Nanobody variants against an OmpH family outer membrane protein from Bacteriovoracales

Target sequence: MKNLLVIGLLFSSLTASAMNIGRVDVQKVLLTVKESKKIKDKLQKEIDKKQAELKKEEEALVKEKEKFEKQALVMNEKTKQQKGQELQKKFFGFQQKMQQYQGELAKMEQSAKGPILNKIKTVVEEVSKKKGLDWTYETSTTPILYINKVTDITEDVIKAYDNKHK

Starting nanobody, numbered sequentially rather than by an antibody scheme: QVQLVESGGGLVQAGGSLRLSCAASRSVFRPYIMGWYRQAPGKQRELVADIDSGGNTNYADSVKGRFTIARDNAKNTAYLQMNSLKPEDTAVYYCNAVIFPSGFVDLWGQGTQVTVSS

All structures and binding effects described here were predicted by computation, not measured.

Variant 1. S27K and F104Y, made together on the starting design, gave far lower predicted affinity. In the binder, CDR1 Ser27 had only grazed target Gln51, whereas CDR3 Phe104 had lain against a largely hydrophobic patch that included target Leu30, Leu31, Ile39 and Leu43. The variant had no reliable pose, so neither edit could be singled out. The starting design remained the incumbent, the best design so far.

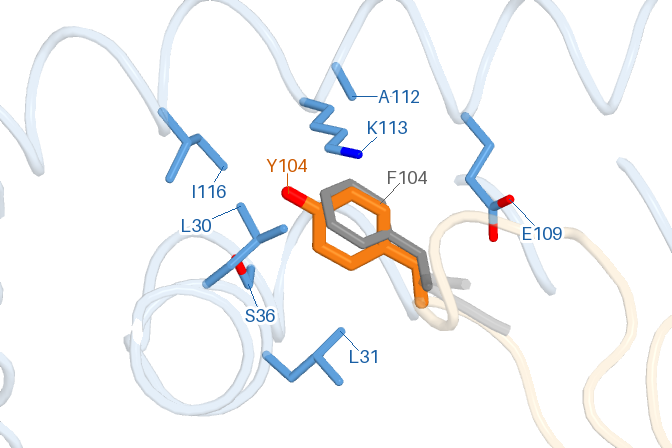
F104Y is shown near target Leu30, Leu31 and Glu109, with the old side chain gray, the new one orange and target residues blue. Each close-up shows one of several predicted models, with close polar atoms joined by dashes; only those that persist from model to model count as bonds in the text.

Variant 2. G103K and F104I in CDR3 raised predicted affinity. Lys103 kept the glycine's backbone hydrogen bond to target Glu109. Ile104 also kept its backbone bond to Glu109, but left the hydrophobic patch and packed against target Lys40, Glu109 and Lys113, while binder Ser102 lost a hydrogen bond to target Gln110. These contacts did not explain the gain or assign it to either edit. Both were carried forward in the new incumbent.

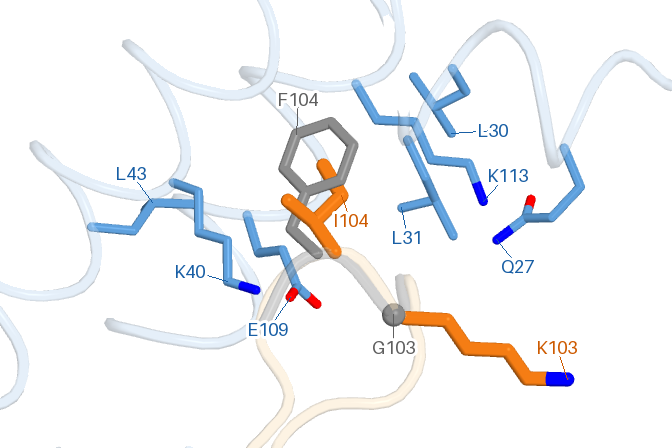
G103K and F104I are shown with target Leu31, Lys40, Glu109 and Lys113.

Variant 3. R26Y in CDR1 lowered predicted affinity. The binder's Arg26 had made backbone hydrogen bonds to target Gln51 and Lys55. Tyrosine kept the first but only packed against Lys55, apparently a poor exchange for the hydrogen bond.

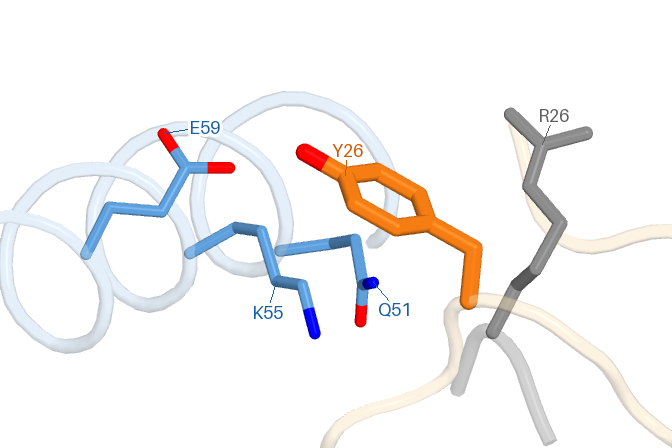
R26Y is shown with target Gln51, Lys55 and Glu59.

Variant 4. With S102N in CDR3, predicted affinity was lower. Asparagine retained the serine's backbone bonds to target Glu109 and Lys113 and extended its packing to Gln110 and Lys113. Binder Val28, however, lost contact with target Lys55, so the larger side chain may have shifted how the nanobody sat.

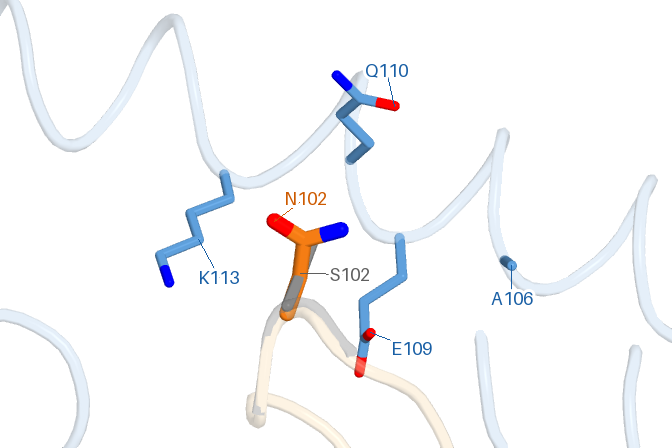
S102N is shown with target Glu109, Gln110 and Lys113.

Variant 5. I104Y came out lower in predicted affinity than the incumbent. Tyrosine reached the target's hydrophobic patch and hydrogen-bonded to its Ser36, but gave up the isoleucine's backbone bond to Glu109. Backbone bonds from binder Ser102 to target Glu109 and from binder Arg30 to target Gln102 also disappeared, although Ser102 found another hydrogen bond to Glu109. Fitting the ring in probably cost more in backbone bonding than it returned in packing.

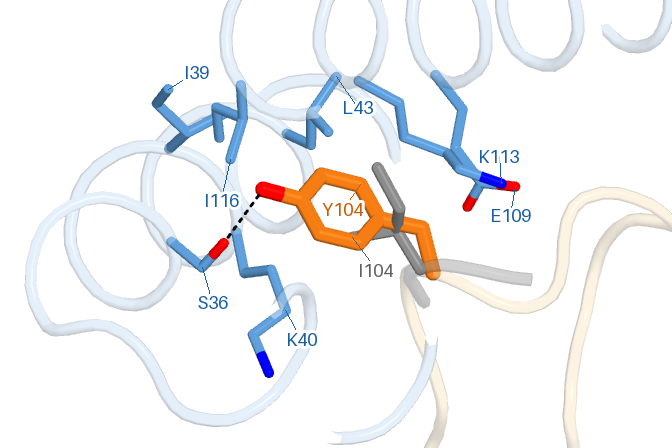
I104Y is shown with target Ser36, Ile39, Leu43 and Glu109.

Variant 6. Pairing I104Y with V105I also lowered predicted affinity. The tyrosine sat as before, and Ile105 added target Lys40 and Glu109 to the valine's packing on Leu43 and Ile47. Binder residue 105 kept its backbone bond to Glu109, but residues 102, 103 and 104 lost theirs. Again, broader packing did not seem to compensate.

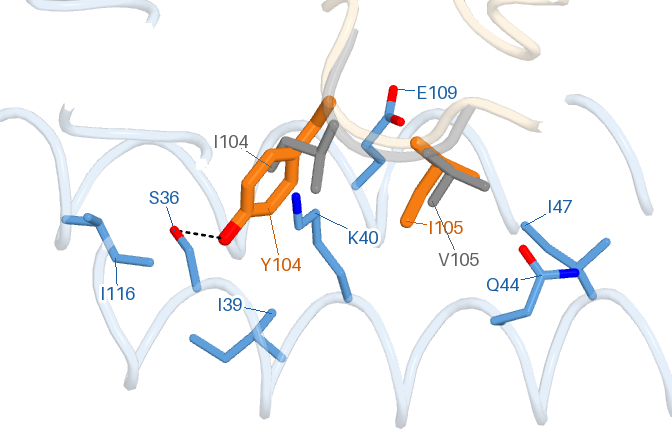
I104Y and V105I are shown with target Ser36, Lys40, Ile47 and Glu109.

Variant 7. I104E left predicted affinity far lower, and no convincing pose emerged. The binder's isoleucine had packed against target Lys40, Glu109 and Lys113. Despite those lysines, a carboxylate was plausibly unwelcome so close to Glu109 and the hydrophobic patch.

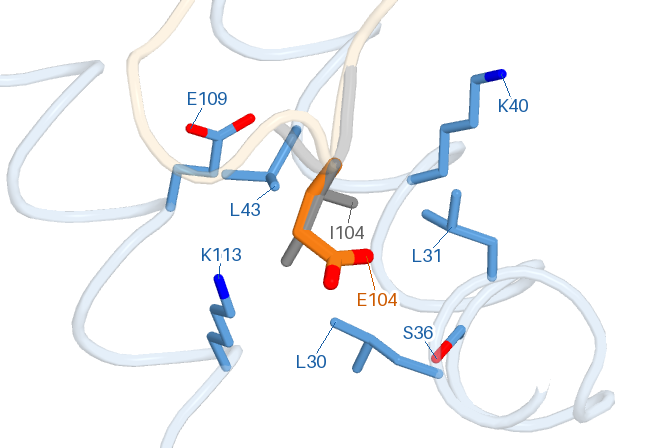
I104E is laid onto the incumbent's pose, near target Leu43, Lys40, Glu109 and Lys113.

Variant 8. S102N with K103F left predicted affinity about the same. Phe103 kept the lysine's backbone bond to target Glu109 and reached Leu30, Ile39, Ala112 and Ile116, while Asn102 hydrogen-bonded to target Gln110 and Lys113. Binder Ile104 traded target Glu109 and Lys113 for Leu31 and a backbone bond to Lys40. Since S102N alone had been unfavorable, the ring may have offset its cost. The incumbent stayed.

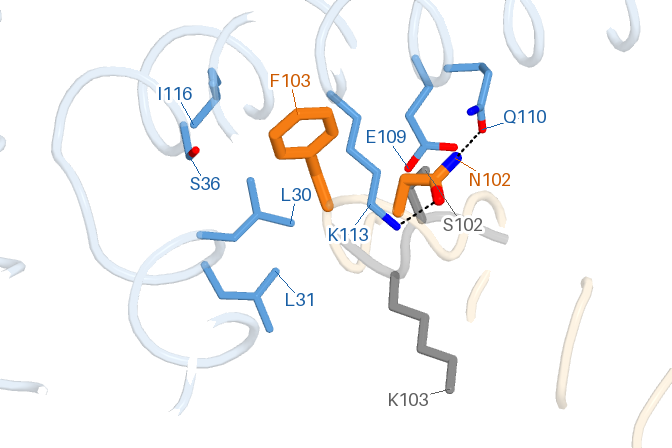
S102N and K103F are shown with target Leu30, Glu109, Gln110 and Lys113, the old binder laid onto the new pose.

Variant 9. Combining R26Y with K103F made predicted affinity far lower. The replaced residues had made backbone bonds to target Gln51 and Lys55 from CDR1 and to Glu109 from CDR3. Each edit had appeared earlier in a modelled complex, but together they yielded no trustworthy pose, for reasons the contacts did not reveal.

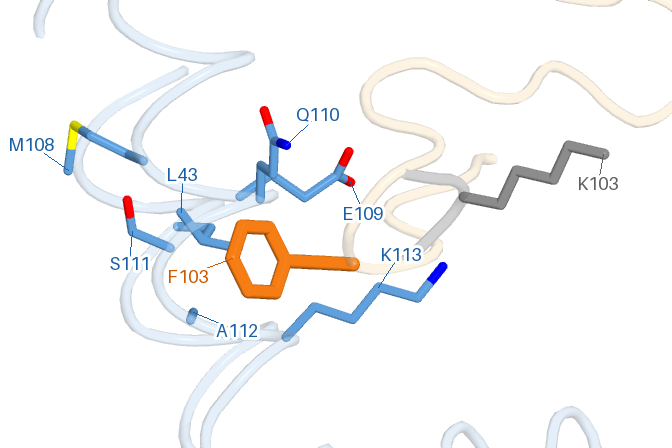
K103F is laid onto the incumbent's pose, near target Glu109, Ala112 and Lys113.

Variant 10. I99P and S102R in CDR3 sharply lowered predicted affinity. Binder Ile99 had scarcely met target Gln102, whereas Ser102 had made backbone bonds to target Glu109 and Lys113. No dependable pose was found. Proline could have distorted the loop, or arginine could have crowded Lys113, but the pair did not separate these possibilities.

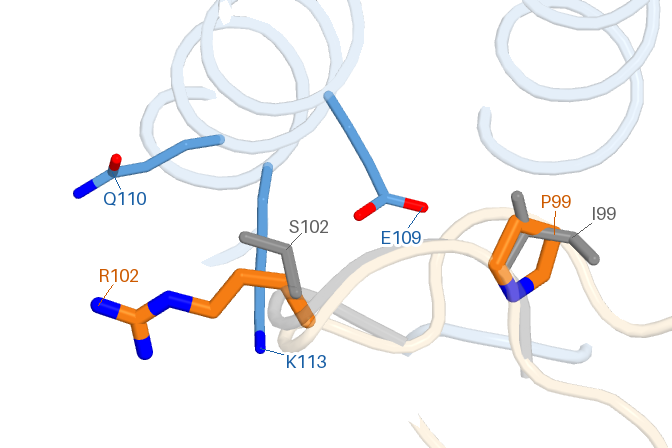
I99P and S102R are laid onto the incumbent's pose, with target Glu109, Gln110 and Lys113.

Variant 11. After D106P in CDR3, predicted affinity was far lower and the complex could not be placed with confidence. The binder's Asp106 had formed a salt bridge with target Lys40. Proline removed the charge and constrained the backbone, and either change could have mattered.

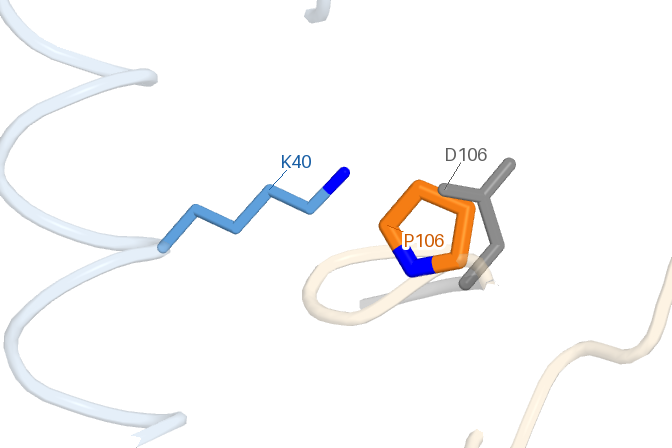
D106P is laid onto the incumbent's pose, beside target Lys40.

Variant 12. S102A left predicted affinity essentially unchanged. Like serine, alanine made backbone bonds to target Glu109 and Lys113 and packed against Glu109, and it also touched Gln110. The hydroxyl therefore seemed dispensable at a position that worked mainly through its backbone. The incumbent kept serine.

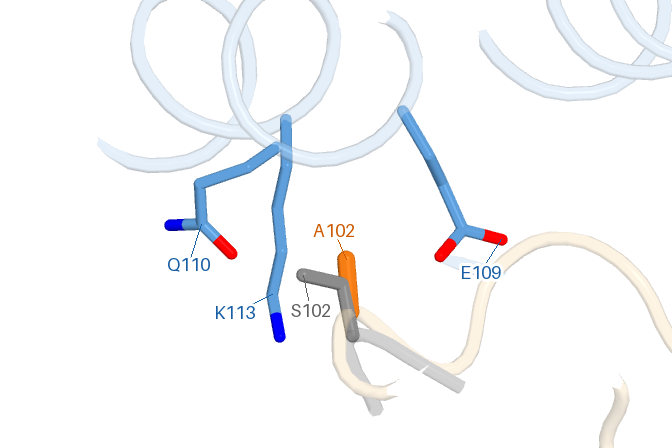
S102A is shown with target Glu109, Gln110 and Lys113.

Variant 13. V28H in CDR1 gave higher predicted affinity. Histidine preserved the valine's backbone bond to target Gln51 and its packing on Gln51, Leu54 and Lys55. It added hydrogen bonds to Gln51 and Glu58 and packed against Glu58, Phe94 and Met98. A ring with polar nitrogens likely suited this mix of polar and hydrophobic neighbors. V28H joined G103K and F104I in the new incumbent.

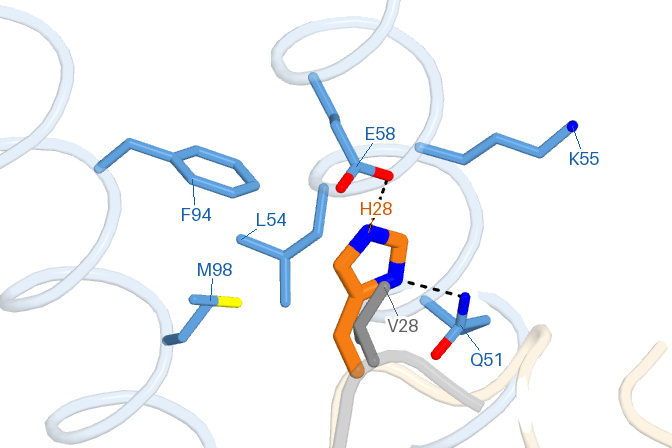
V28H is shown with target Gln51, Glu58, Phe94 and Met98.

Variant 14. F100I in CDR3 brought a large drop in predicted affinity. The binder's phenylalanine had spanned target Ile47, Gln102, Leu105, Ala106 and Glu109, and isoleucine no longer reached Ile47 or Gln102. Binder Phe29 also lost target Ile47 and Gln51, which suggested that the ring had helped to seat CDR1. New hydrogen bonds from binder Ile99 and Ser102 did not make up the loss.

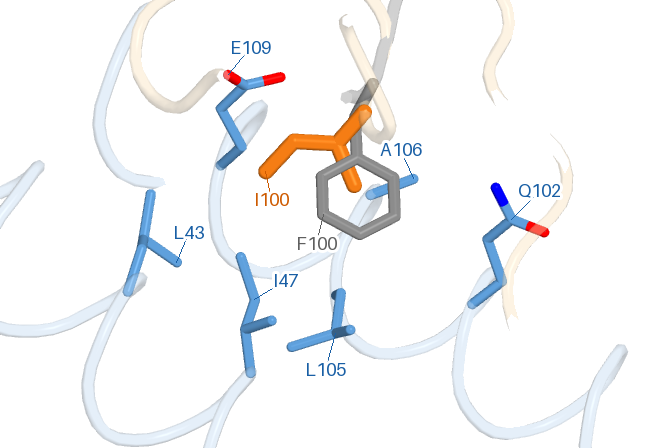
F100I is shown with target Ile47, Gln102, Leu105 and Ala106.

Variant 15. With F29I in CDR1, predicted affinity was far lower. The binder's Phe29 had nestled among target Ile47, Lys50, Gln51, Leu54, Tyr101, Gln102 and Leu105, of which isoleucine retained only Leu105. Binder Phe100 in turn lost target Ile47 and Gln102. The rings appeared to support each other, and a shorter, branched side chain could replace neither.

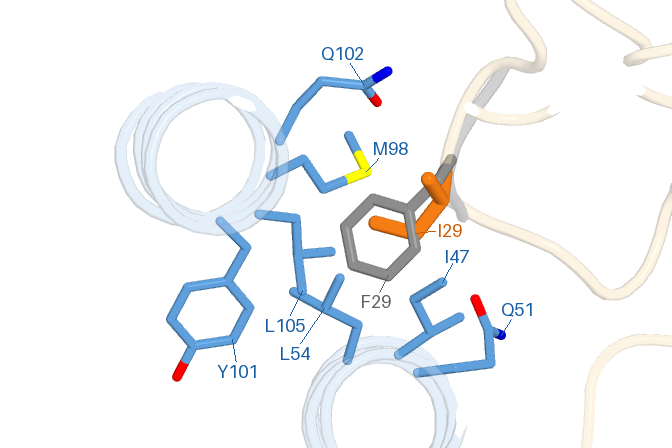
F29I is shown with target Ile47, Leu54, Tyr101 and Leu105.

Variant 16. I104E with D106Q gave far lower predicted affinity. The nanobody adopted a different pose, in which Glu104 formed a salt bridge with target Lys65 and packed against Phe91, away from the isoleucine's former partners. Gln106 had no stable contact in place of the aspartate's bridge to target Lys40. I104E had already been strongly unfavorable alone, so the effect of D106Q remained unclear.

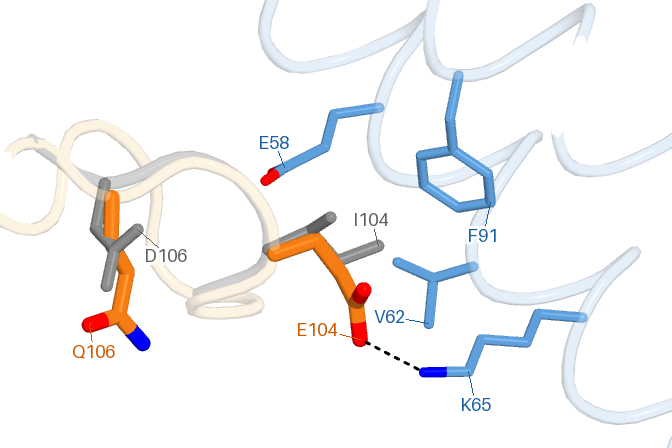
I104E and D106Q are shown with target Lys65 and Phe91, the old binder laid onto the new pose.

The best design was variant 13, carrying V28H, G103K and F104I. Its predicted affinity was far higher than that of the start, and its modelled interface was moderately confident.

Final sequence: QVQLVESGGGLVQAGGSLRLSCAASRSHFRPYIMGWYRQAPGKQRELVADIDSGGNTNYADSVKGRFTIARDNAKNTAYLQMNSLKPEDTAVYYCNAVIFPSKIVDLWGQGTQVTVSS

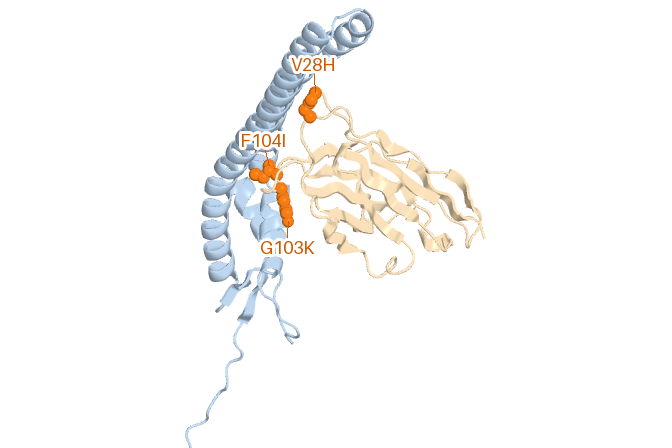
The whole final complex is shown with the target pale blue, the binder pale orange and the side chains that differ from the start as orange spheres.

On this helical site, the predictions favored aromatic rings at binder positions 29 and 100, packed together around target Ile47, Gln102 and Leu105. They favored histidine over valine at 28, reaching target Glu58, Phe94 and Met98, and arginine over tyrosine at 26. In CDR3 they favored keeping the backbone of residues 102 to 105 bonded to target Glu109, with a small side chain at 102, the jointly introduced Lys103 and Ile104, and valine at 105. Asp106, paired with target Lys40, was worth retaining, although its charge was never tested in isolation. The predictions argued against isoleucine at 29 or 100, tyrosine or glutamate at 104, proline at 106, and added bulk that cost backbone hydrogen bonds.